# A nanobody against the helical face of a RelE/ParE family toxin

A tryptophan on a helix was the landmark of this site, flanked by small and aliphatic side chains, with an arginine to one side and two aspartates to the other. It belonged to a type II toxin-antitoxin system RelE/ParE family toxin from an unclassified Erythrobacter, and the binder was a 119-residue nanobody.

Target sequence: MRLVVRPSVRRDLALIWTDTANRWGIDQADAYVAAINARFGGIADFPSSYPEYRSKRAAFRKAASGEHLIFYVVTADRVEVVRVLHNRMDVDEMLG

Starting nanobody: QVQLAETGGGLVQPGGARTLSCAASESISRLLIMGWYRQAPGKPRELVAEIYVFGWTDYGDSLKGRFTISRDNAANTVNLQMNNLAPEDTALYYCNAVRYRGSDGNRYWGQGTQVTVSS

Folding the sequences together gives this model.
Amino acid sequence: MRLVVRPSVRRDLALIWTDTANRWGIDQADAYVAAINARFGGIADFPSSYPEYRSKRAAFRKAASGEHLIFYVVTADRVEVVRVLHNRMDVDEMLG
Amino acid sequence: QVQLAETGGGLVQPGGARTLSCAASESISRLLIMGWYRQAPGKPRELVAEIYVFGWTDYGDSLKGRFTISRDNAANTVNLQMNNLAPEDTALYYCNAVRYRGSDGNRYWGQGTQVTVSS
């Protein structure tokens, strides 16, 4: 299935990469974000295989990668990644 | 401080192609974002293309398909392939980089290289 990402995901990944690089170095940051990116491929291939998550405003699906959760929606013709959030965040507030 | 050096500008005929290259004074693996902006006379500076350290790209409106940004880690450059150039692409093209720091990030600019598309 075709996968697209919202602009917010680029900012989410930039912050994740930066935080990881500052804490553990560039090699670890590259590997960590590469794992998230690989999960996007799995989501595109099998969009219904990950748990549902219902927020106050909408229904999503979520897929884990490391300490982060990838939130996405499935439409008739595509998968849309909405956010990538740390698993300790208040997800309802961040998804809006 | 990151210093950026653009090459590849010049005069080109309509329909022509050109590759711009940007060399950085430090490893591009330490730069969160590198990209190209352009400014035509009397117009604001606008995004042409950018590439994140993790490989993702973004393009200015209507430029995807004609313009392609890429990284060359071995040469330590970021390149912009421009195809099917038209007079409206005439501008000063700036290399740009963001170093990985905080939400306010340090943003650096090159001096620019002129691309002129004329018949």

All structures and changes in binding came from computation, and none was measured. Numbering runs sequentially along each chain, without an antibody scheme. Each design was made from and compared with the parent, the best nanobody up to that point, and every replacement was in the binder.

## Phenylalanine in place of Tyr52, proline in place of Phe54, serine in place of Tyr100

In CDR2, Tyr52 lay against the target's Arg10, and Phe54 against its Leu13, Ala14, Trp17 and Val33. Tyr100, in CDR3, met target Thr18. The triple mutant was predicted to bind less avidly than the parent. No reliable pose emerged, perhaps because two aromatic contacts had been removed together.

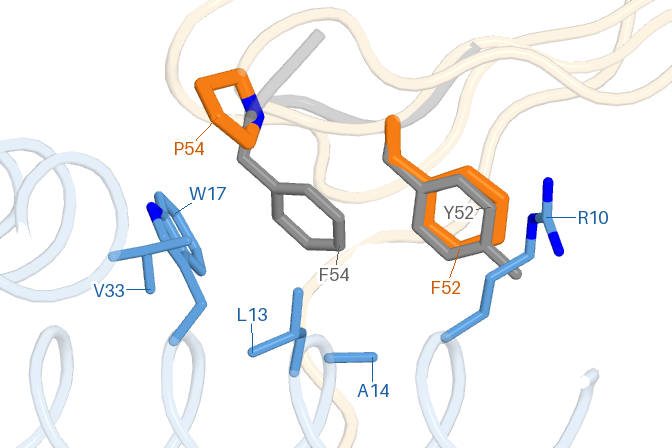
Pro54 and Phe52 laid onto the parent's pose near target Arg10 and Trp17, with old side chains gray, new ones orange and target residues blue. Here and below, any dashes link polar atoms that lie close in one sampled model; a bond that most other predictions lack is treated as absent in the text.

## Isoleucine in place of Val53, phenylalanine in place of Gly102

Val53 rested on the target's Trp17, while Gly102 had no steady partner. Predicted binding with the pair worsened. The complex could not be modelled with confidence, and either larger side chain might have caused crowding.

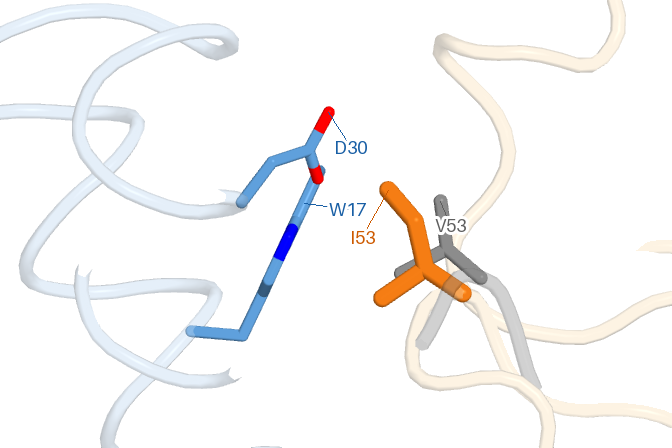
Ile53 laid onto the parent's pose near target Trp17 and Asp30.

## Leucine in place of Trp56

Trp56, in CDR2, spread across the target's Val5, Val9, Arg10, Leu13, Asn37 and Phe40, and hydrogen-bonded to Asn37. In the presence of leucine, computed binding appeared greatly enhanced, and this design became the parent.

Leu56 only grazed target Val5, Arg10 and Leu13, but Tyr52 gained contact with target Ala14. In this parent, Tyr100 lay on the target's Trp17, Ala21 and Ile26, and the Phe54 backbone bonded to its Asn37. The bulky indole, for all its contacts, may have kept the loops from seating well.

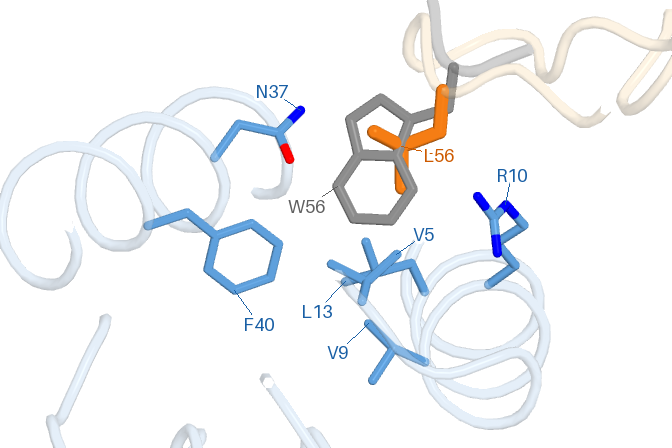
Leucine in place of Trp56 near target Val5, Arg10, Leu13 and Asn37.

## Arginine in place of Ser29, tyrosine in place of Phe54

Ser29, in CDR1, brushed the target's Trp17 and Ile26, while Phe54 filled the hydrophobic patch around its Leu13. The double mutant was expected to bind less avidly than the parent.

Arg29 lay along target Ile26 and formed salt bridges with Asp27 and Asp30. Tyr54 kept the old contacts and added hydrogen bonds to the target backbone at Arg10 and Ala14. These gains did not explain the decline, though burying a hydroxyl can cost more than its bonds repay.

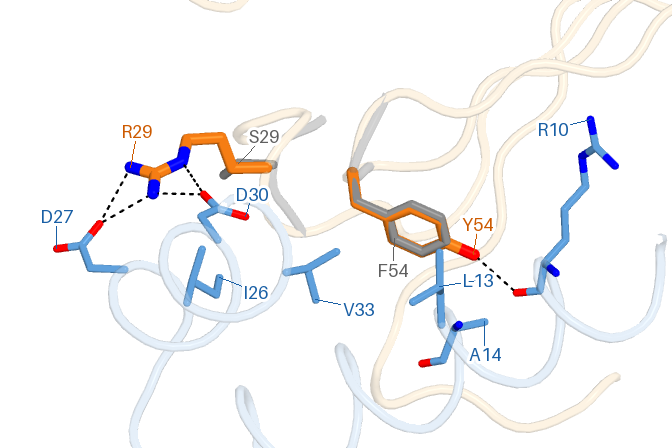
Tyr54 and Arg29 near target Arg10, Ala14, Asp27 and Asp30.

## Glutamate in place of Thr57, lysine in place of Tyr100

Thr57 made a backbone hydrogen bond to the target's Arg10, and Tyr100 covered its Trp17, Ala21 and Ile26. Modelled binding with the two charged residues worsened sharply. No dependable pose was found; lysine was plausibly a poor substitute for a ring on that nonpolar surface.

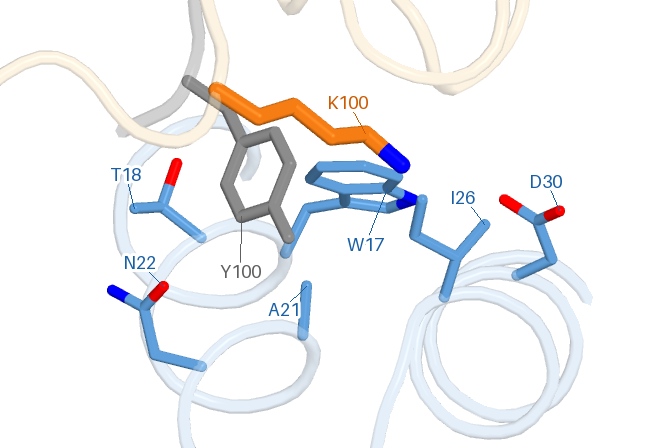
Lys100 laid onto the parent's pose near target Trp17, Ala21 and Ile26.

## Tyrosine in place of Phe54, histidine in place of Tyr100

Both original rings touched the target's Trp17. In the presence of these replacements, predicted binding appeared greatly diminished, and the pose was uncertain. Tyr54 had now featured in two setbacks, although never alone.

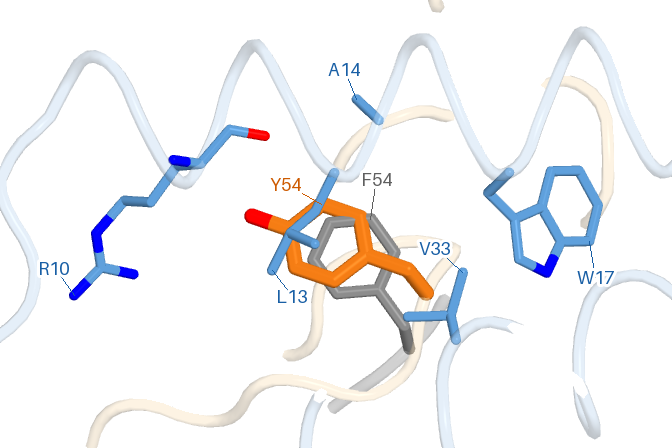
Tyrosine in place of Phe54 near target Leu13, Trp17 and Val33.

## Isoleucine in place of Thr57

Thr57 engaged the target's Arg10 only through the backbone. The mutant was predicted to bind far less avidly than the parent. The backbone bond survived and Asp58 gained a salt bridge to Arg10, but Tyr52 lost target Ala14. These small shifts hardly accounted for so large a fall.

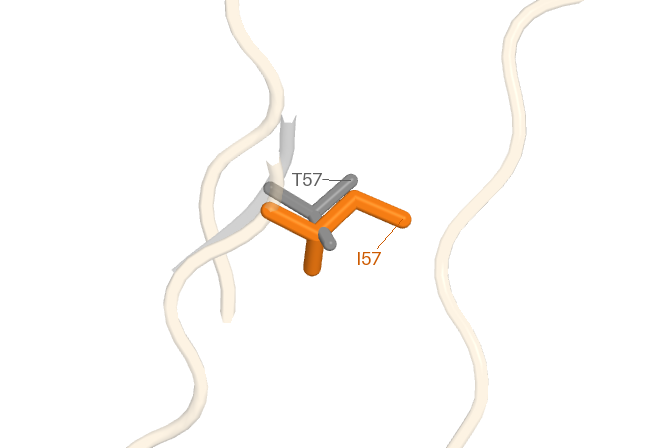
Isoleucine in place of Thr57, with no target residue close enough to be drawn.

## Tyrosine in place of Ser29, serine in place of Arg30, phenylalanine in place of Tyr100

Ser29 and Arg30 skimmed the target's Ile26, on which Tyr100 also rested. Computed binding with all three worsened markedly. Without a trustworthy pose, the loss could not be assigned to any one replacement.

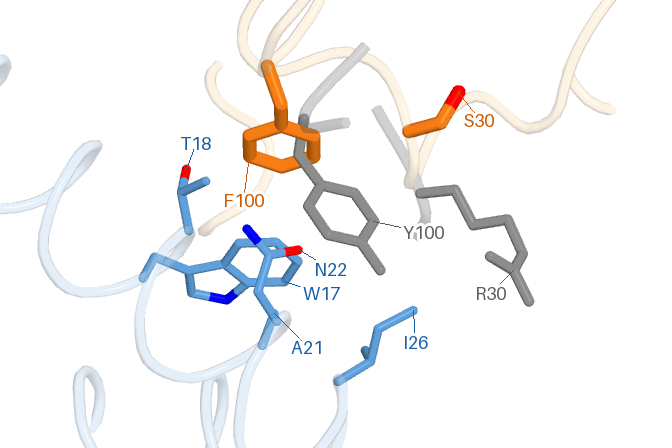
Phe100 and Ser30 near target Trp17, Ala21 and Ile26.

## Valine in place of Leu32

Leu32, in CDR1, sat against the target's Ala14. In the presence of valine, modelled binding appeared diminished. Val32 touched both Ala14 and Trp17, but Tyr100 left the target's Trp17, Ala21 and Ile26 for its Leu15. The shorter side chain seemed to have shifted the fit at the expense of CDR3.

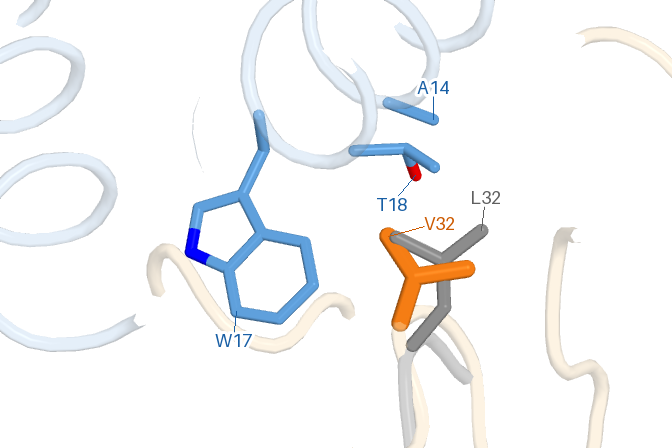
Valine in place of Leu32 near target Ala14, Trp17 and Thr18.

## Tryptophan in place of Tyr52

Tyr52 lay across the target's Arg10 and Ala14. The mutant was expected to bind far less avidly than the parent. It had no convincing pose, suggesting that the double ring was too large to fit against the helix.

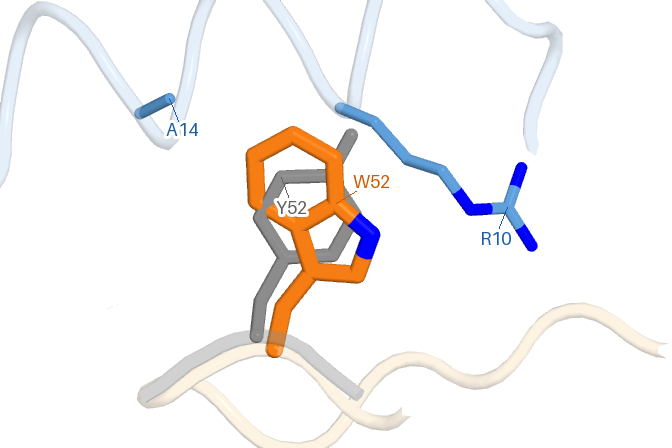
Tryptophan in place of Tyr52 near target Arg10 and Ala14.

## Phenylalanine in place of Leu32

Leu32 had a single partner, the target's Ala14. Predicted binding with phenylalanine worsened steeply, and no pose could be trusted. With valine also unfavorable, the space probably suited leucine's particular length and shape.

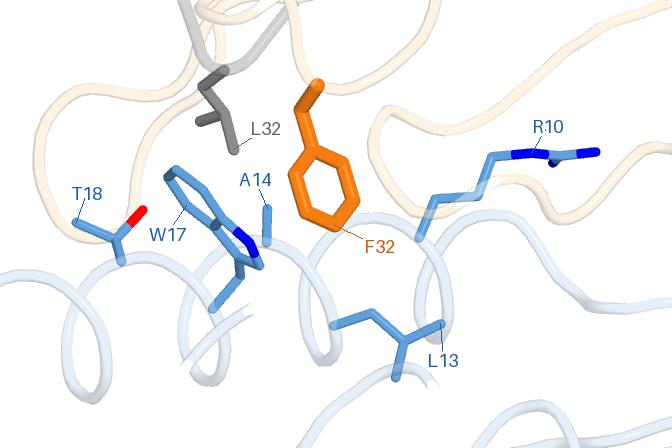
Phenylalanine in place of Leu32 near target Leu13, Ala14 and Trp17.

## Glutamine in place of Tyr52, tryptophan in place of Phe54

The two original rings shared the target's Ala14 and covered its helix from Arg10 to Trp17. In the presence of this pair, computed binding appeared much diminished. The pose was unresolved; losing one ring or enlarging the other could have spoiled the fit.

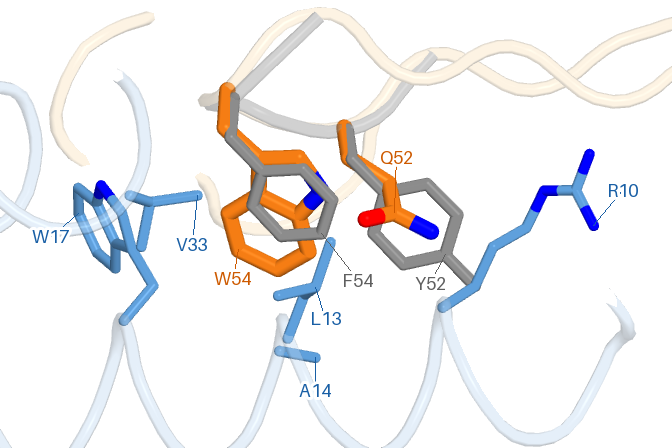
Trp54 and Gln52 laid onto the parent's pose near target Arg10, Ala14 and Trp17.

## Valine in place of Tyr100

Tyr100 spanned the target's Trp17, Ala21 and Ile26. The mutant was predicted to bind far less avidly than the parent. Val100 reached only target Thr18, and Phe54 lost Trp17, although the Gly102 backbone gained a hydrogen bond to target Asn22. Valine was probably too short to span the patch, and the disturbance extended to CDR2.

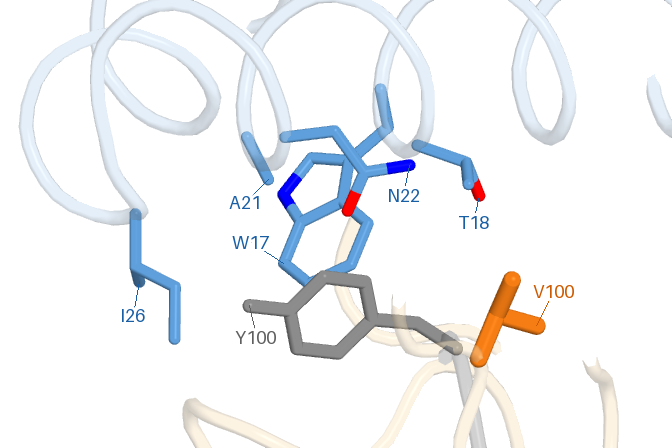
Valine in place of Tyr100 near target Trp17, Thr18, Ala21 and Ile26.

## Proline in place of Ser29, phenylalanine in place of Tyr52, lysine in place of Arg101

Ser29 grazed the target's Trp17 and Ile26, Tyr52 covered its Arg10 and Ala14, and Arg101 brushed its Asn22. Modelled binding with the three improved, and this design became the parent.

Pro29 settled onto target Ile26, and the neighboring Arg30 gained a salt bridge to target Asp30. Phe52 kept both contacts, so the hydroxyl seemed dispensable, and Lys101 remained marginal. Firmer CDR1 contact was a plausible cause, though no replacement was tested alone.

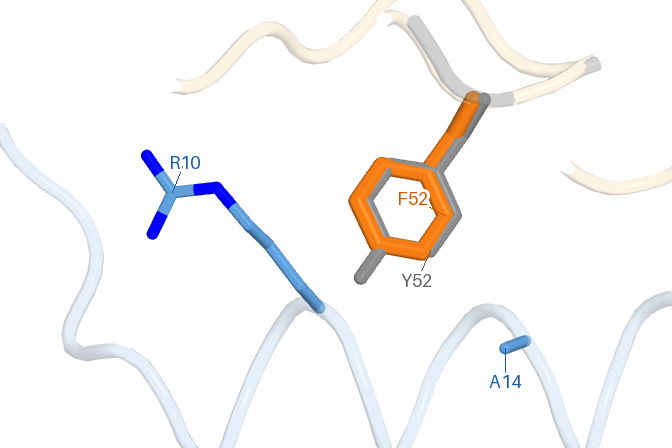
Phenylalanine in place of Tyr52 near target Arg10 and Ala14.

## Phenylalanine in place of Leu56, alanine in place of Thr57, serine in place of Tyr100

Leu56 and Thr57 both engaged the target's Arg10, while Tyr100 held its patch beside Trp17. In the presence of these replacements, predicted binding appeared severely diminished. No credible pose remained, in keeping with earlier losses from bulk at position 56 and a small side chain at 100.

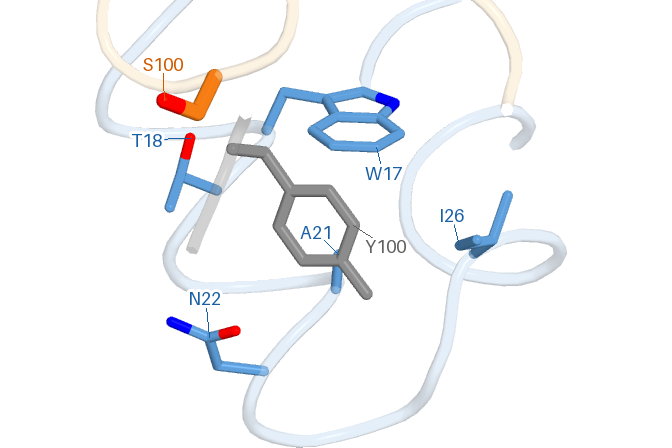
Serine in place of Tyr100 near target Trp17, Ala21 and Ile26.

## Leucine in place of Pro29, lysine in place of Arg30, isoleucine in place of Val53

Pro29 and Arg30 lay on the target's Ile26, Arg30 also paired with its Asp30, and both Arg30 and Val53 touched its Trp17. The triple mutant was expected to bind far less avidly than the parent. As in the earlier Ile53 design, the pose was indeterminate, hinting at little spare room beside Trp17.

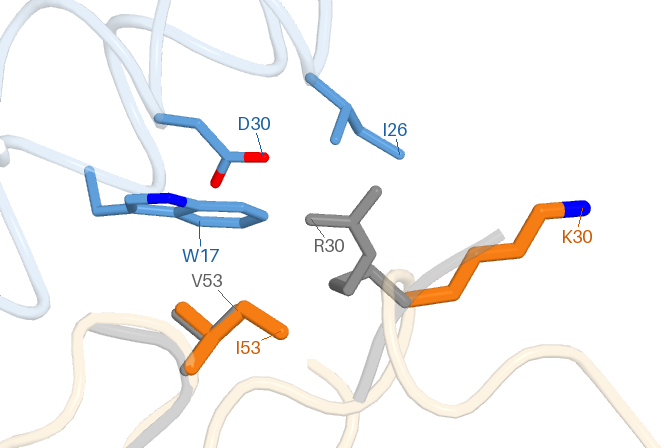
Lys30 and Ile53 laid onto the parent's pose near target Trp17, Ile26 and Asp30.

## Arginine in place of Pro29, arginine in place of Lys101

Pro29 rested on the target's Ile26, and Lys101 scarcely reached its Asn22. Computed binding with the two arginines improved, and this design became the parent.

Arg29 kept Ile26 and formed salt bridges to target Asp27 and Asp30, while Arg30 gave up its own. The restored Arg101 hydrogen-bonded to Asn22. Arginine's nonpolar stem and charged tip seemed well matched to an isoleucine bordered by acids, which suggested that Tyr54 had been the liability in the earlier Arg29 design.

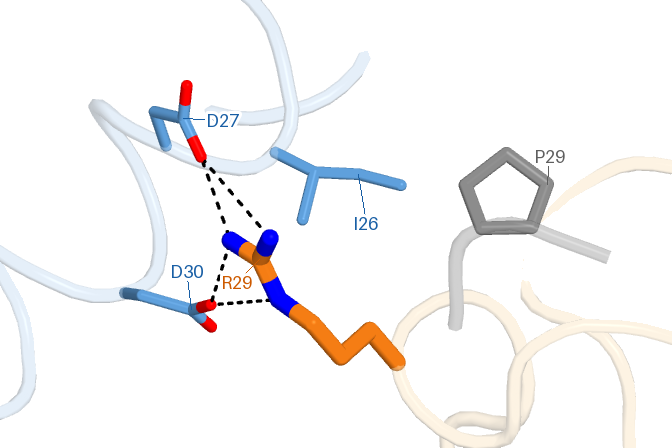
Arginine in place of Pro29 near target Ile26, Asp27 and Asp30, with the old binder laid onto the new pose.

## Isoleucine in place of Arg29, valine in place of Leu56, glutamate in place of Asp58

Arg29 held the two target aspartates, Leu56 leaned on the target's Arg10, and Asp58 just reached that arginine. In the presence of the three replacements, modelled binding appeared greatly diminished. No firm pose emerged; isoleucine's inability to form salt bridges may have contributed.

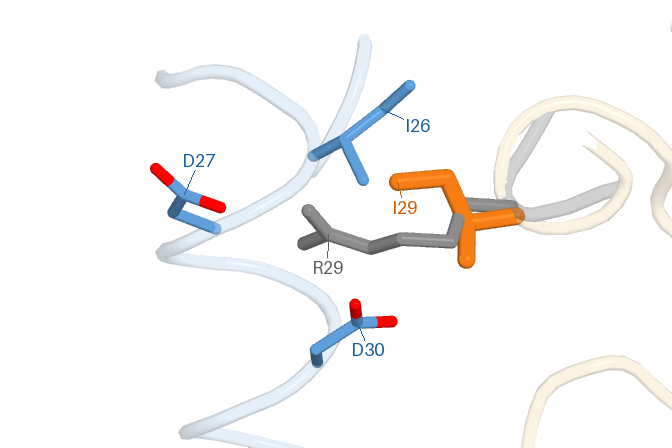
Ile29 laid onto the parent's pose near target Ile26, Asp27 and Asp30.

## Serine in place of Arg29, tryptophan in place of Leu56, arginine in place of Gly102

Arg29 engaged the target's Ile26, Asp27 and Asp30, Leu56 met its Arg10, and Gly102 had no lasting contact. The mutant was predicted to bind far less avidly than the parent. It lacked a reliable pose, plausibly because it surrendered the salt bridges and restored the bulky indole.

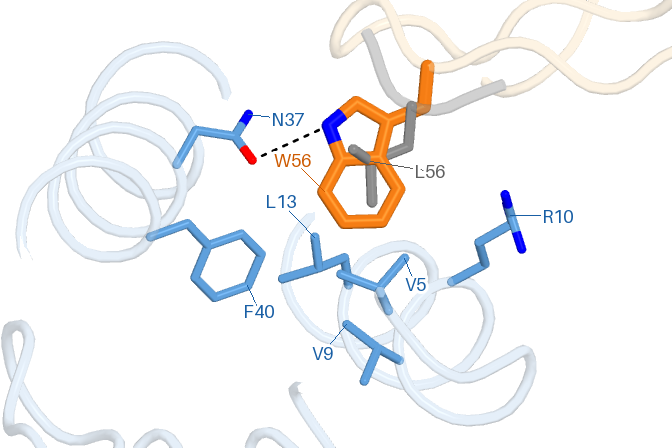
Tryptophan in place of Leu56 near target Val5, Arg10, Leu13 and Asn37.

## The resulting nanobody

The best design carried arginine in place of Ser29, phenylalanine in place of Tyr52 and leucine in place of Trp56. Its interface was modelled with confidence, and it was predicted to bind far more avidly than the starting nanobody.

Final sequence: QVQLAETGGGLVQPGGARTLSCAASESIRRLLIMGWYRQAPGKPRELVAEIFVFGLTDYGDSLKGRFTISRDNAANTVNLQMNNLAPEDTALYYCNAVRYRGSDGNRYWGQGTQVTVSS

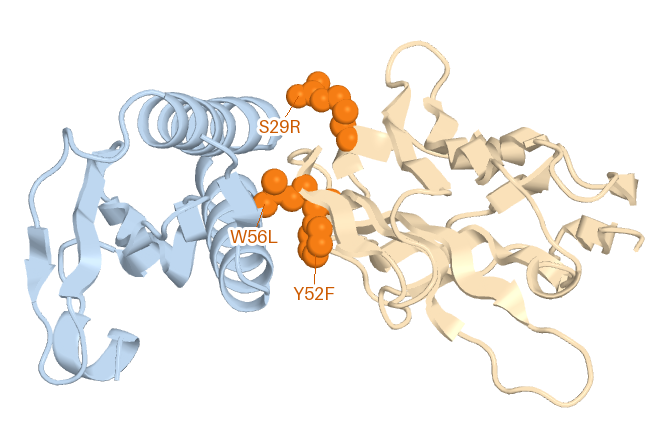
The whole final complex, with the target pale blue, the binder pale orange and side chains that differ from the start as orange spheres.

## What the target wanted from a binder

The predictions favored a close nonpolar fit around the target's Trp17. Binder Phe54 covered Leu13, Ala14, Trp17 and Val33, while Tyr100 spanned Trp17, Ala21 and Ile26. Val53 and Leu32 filled in against Trp17 and Ala14, and a single aromatic ring at position 52 lay over Arg10 and Ala14.

At the edges, they favored leucine at 56 and threonine at 57 beside the target's Arg10, arginine at 29 facing its Asp27 and Asp30, and arginine at 101 near its Asn22.

The clearest things to avoid were tryptophan at 52 or 56, valine or phenylalanine at 32, isoleucine at 57 and valine at 100. Replacing Phe54 or enlarging Val53 also fared poorly, though only in combination with other changes. Extra contacts alone did not ensure better predicted binding, and the one large gain came from making a side chain smaller.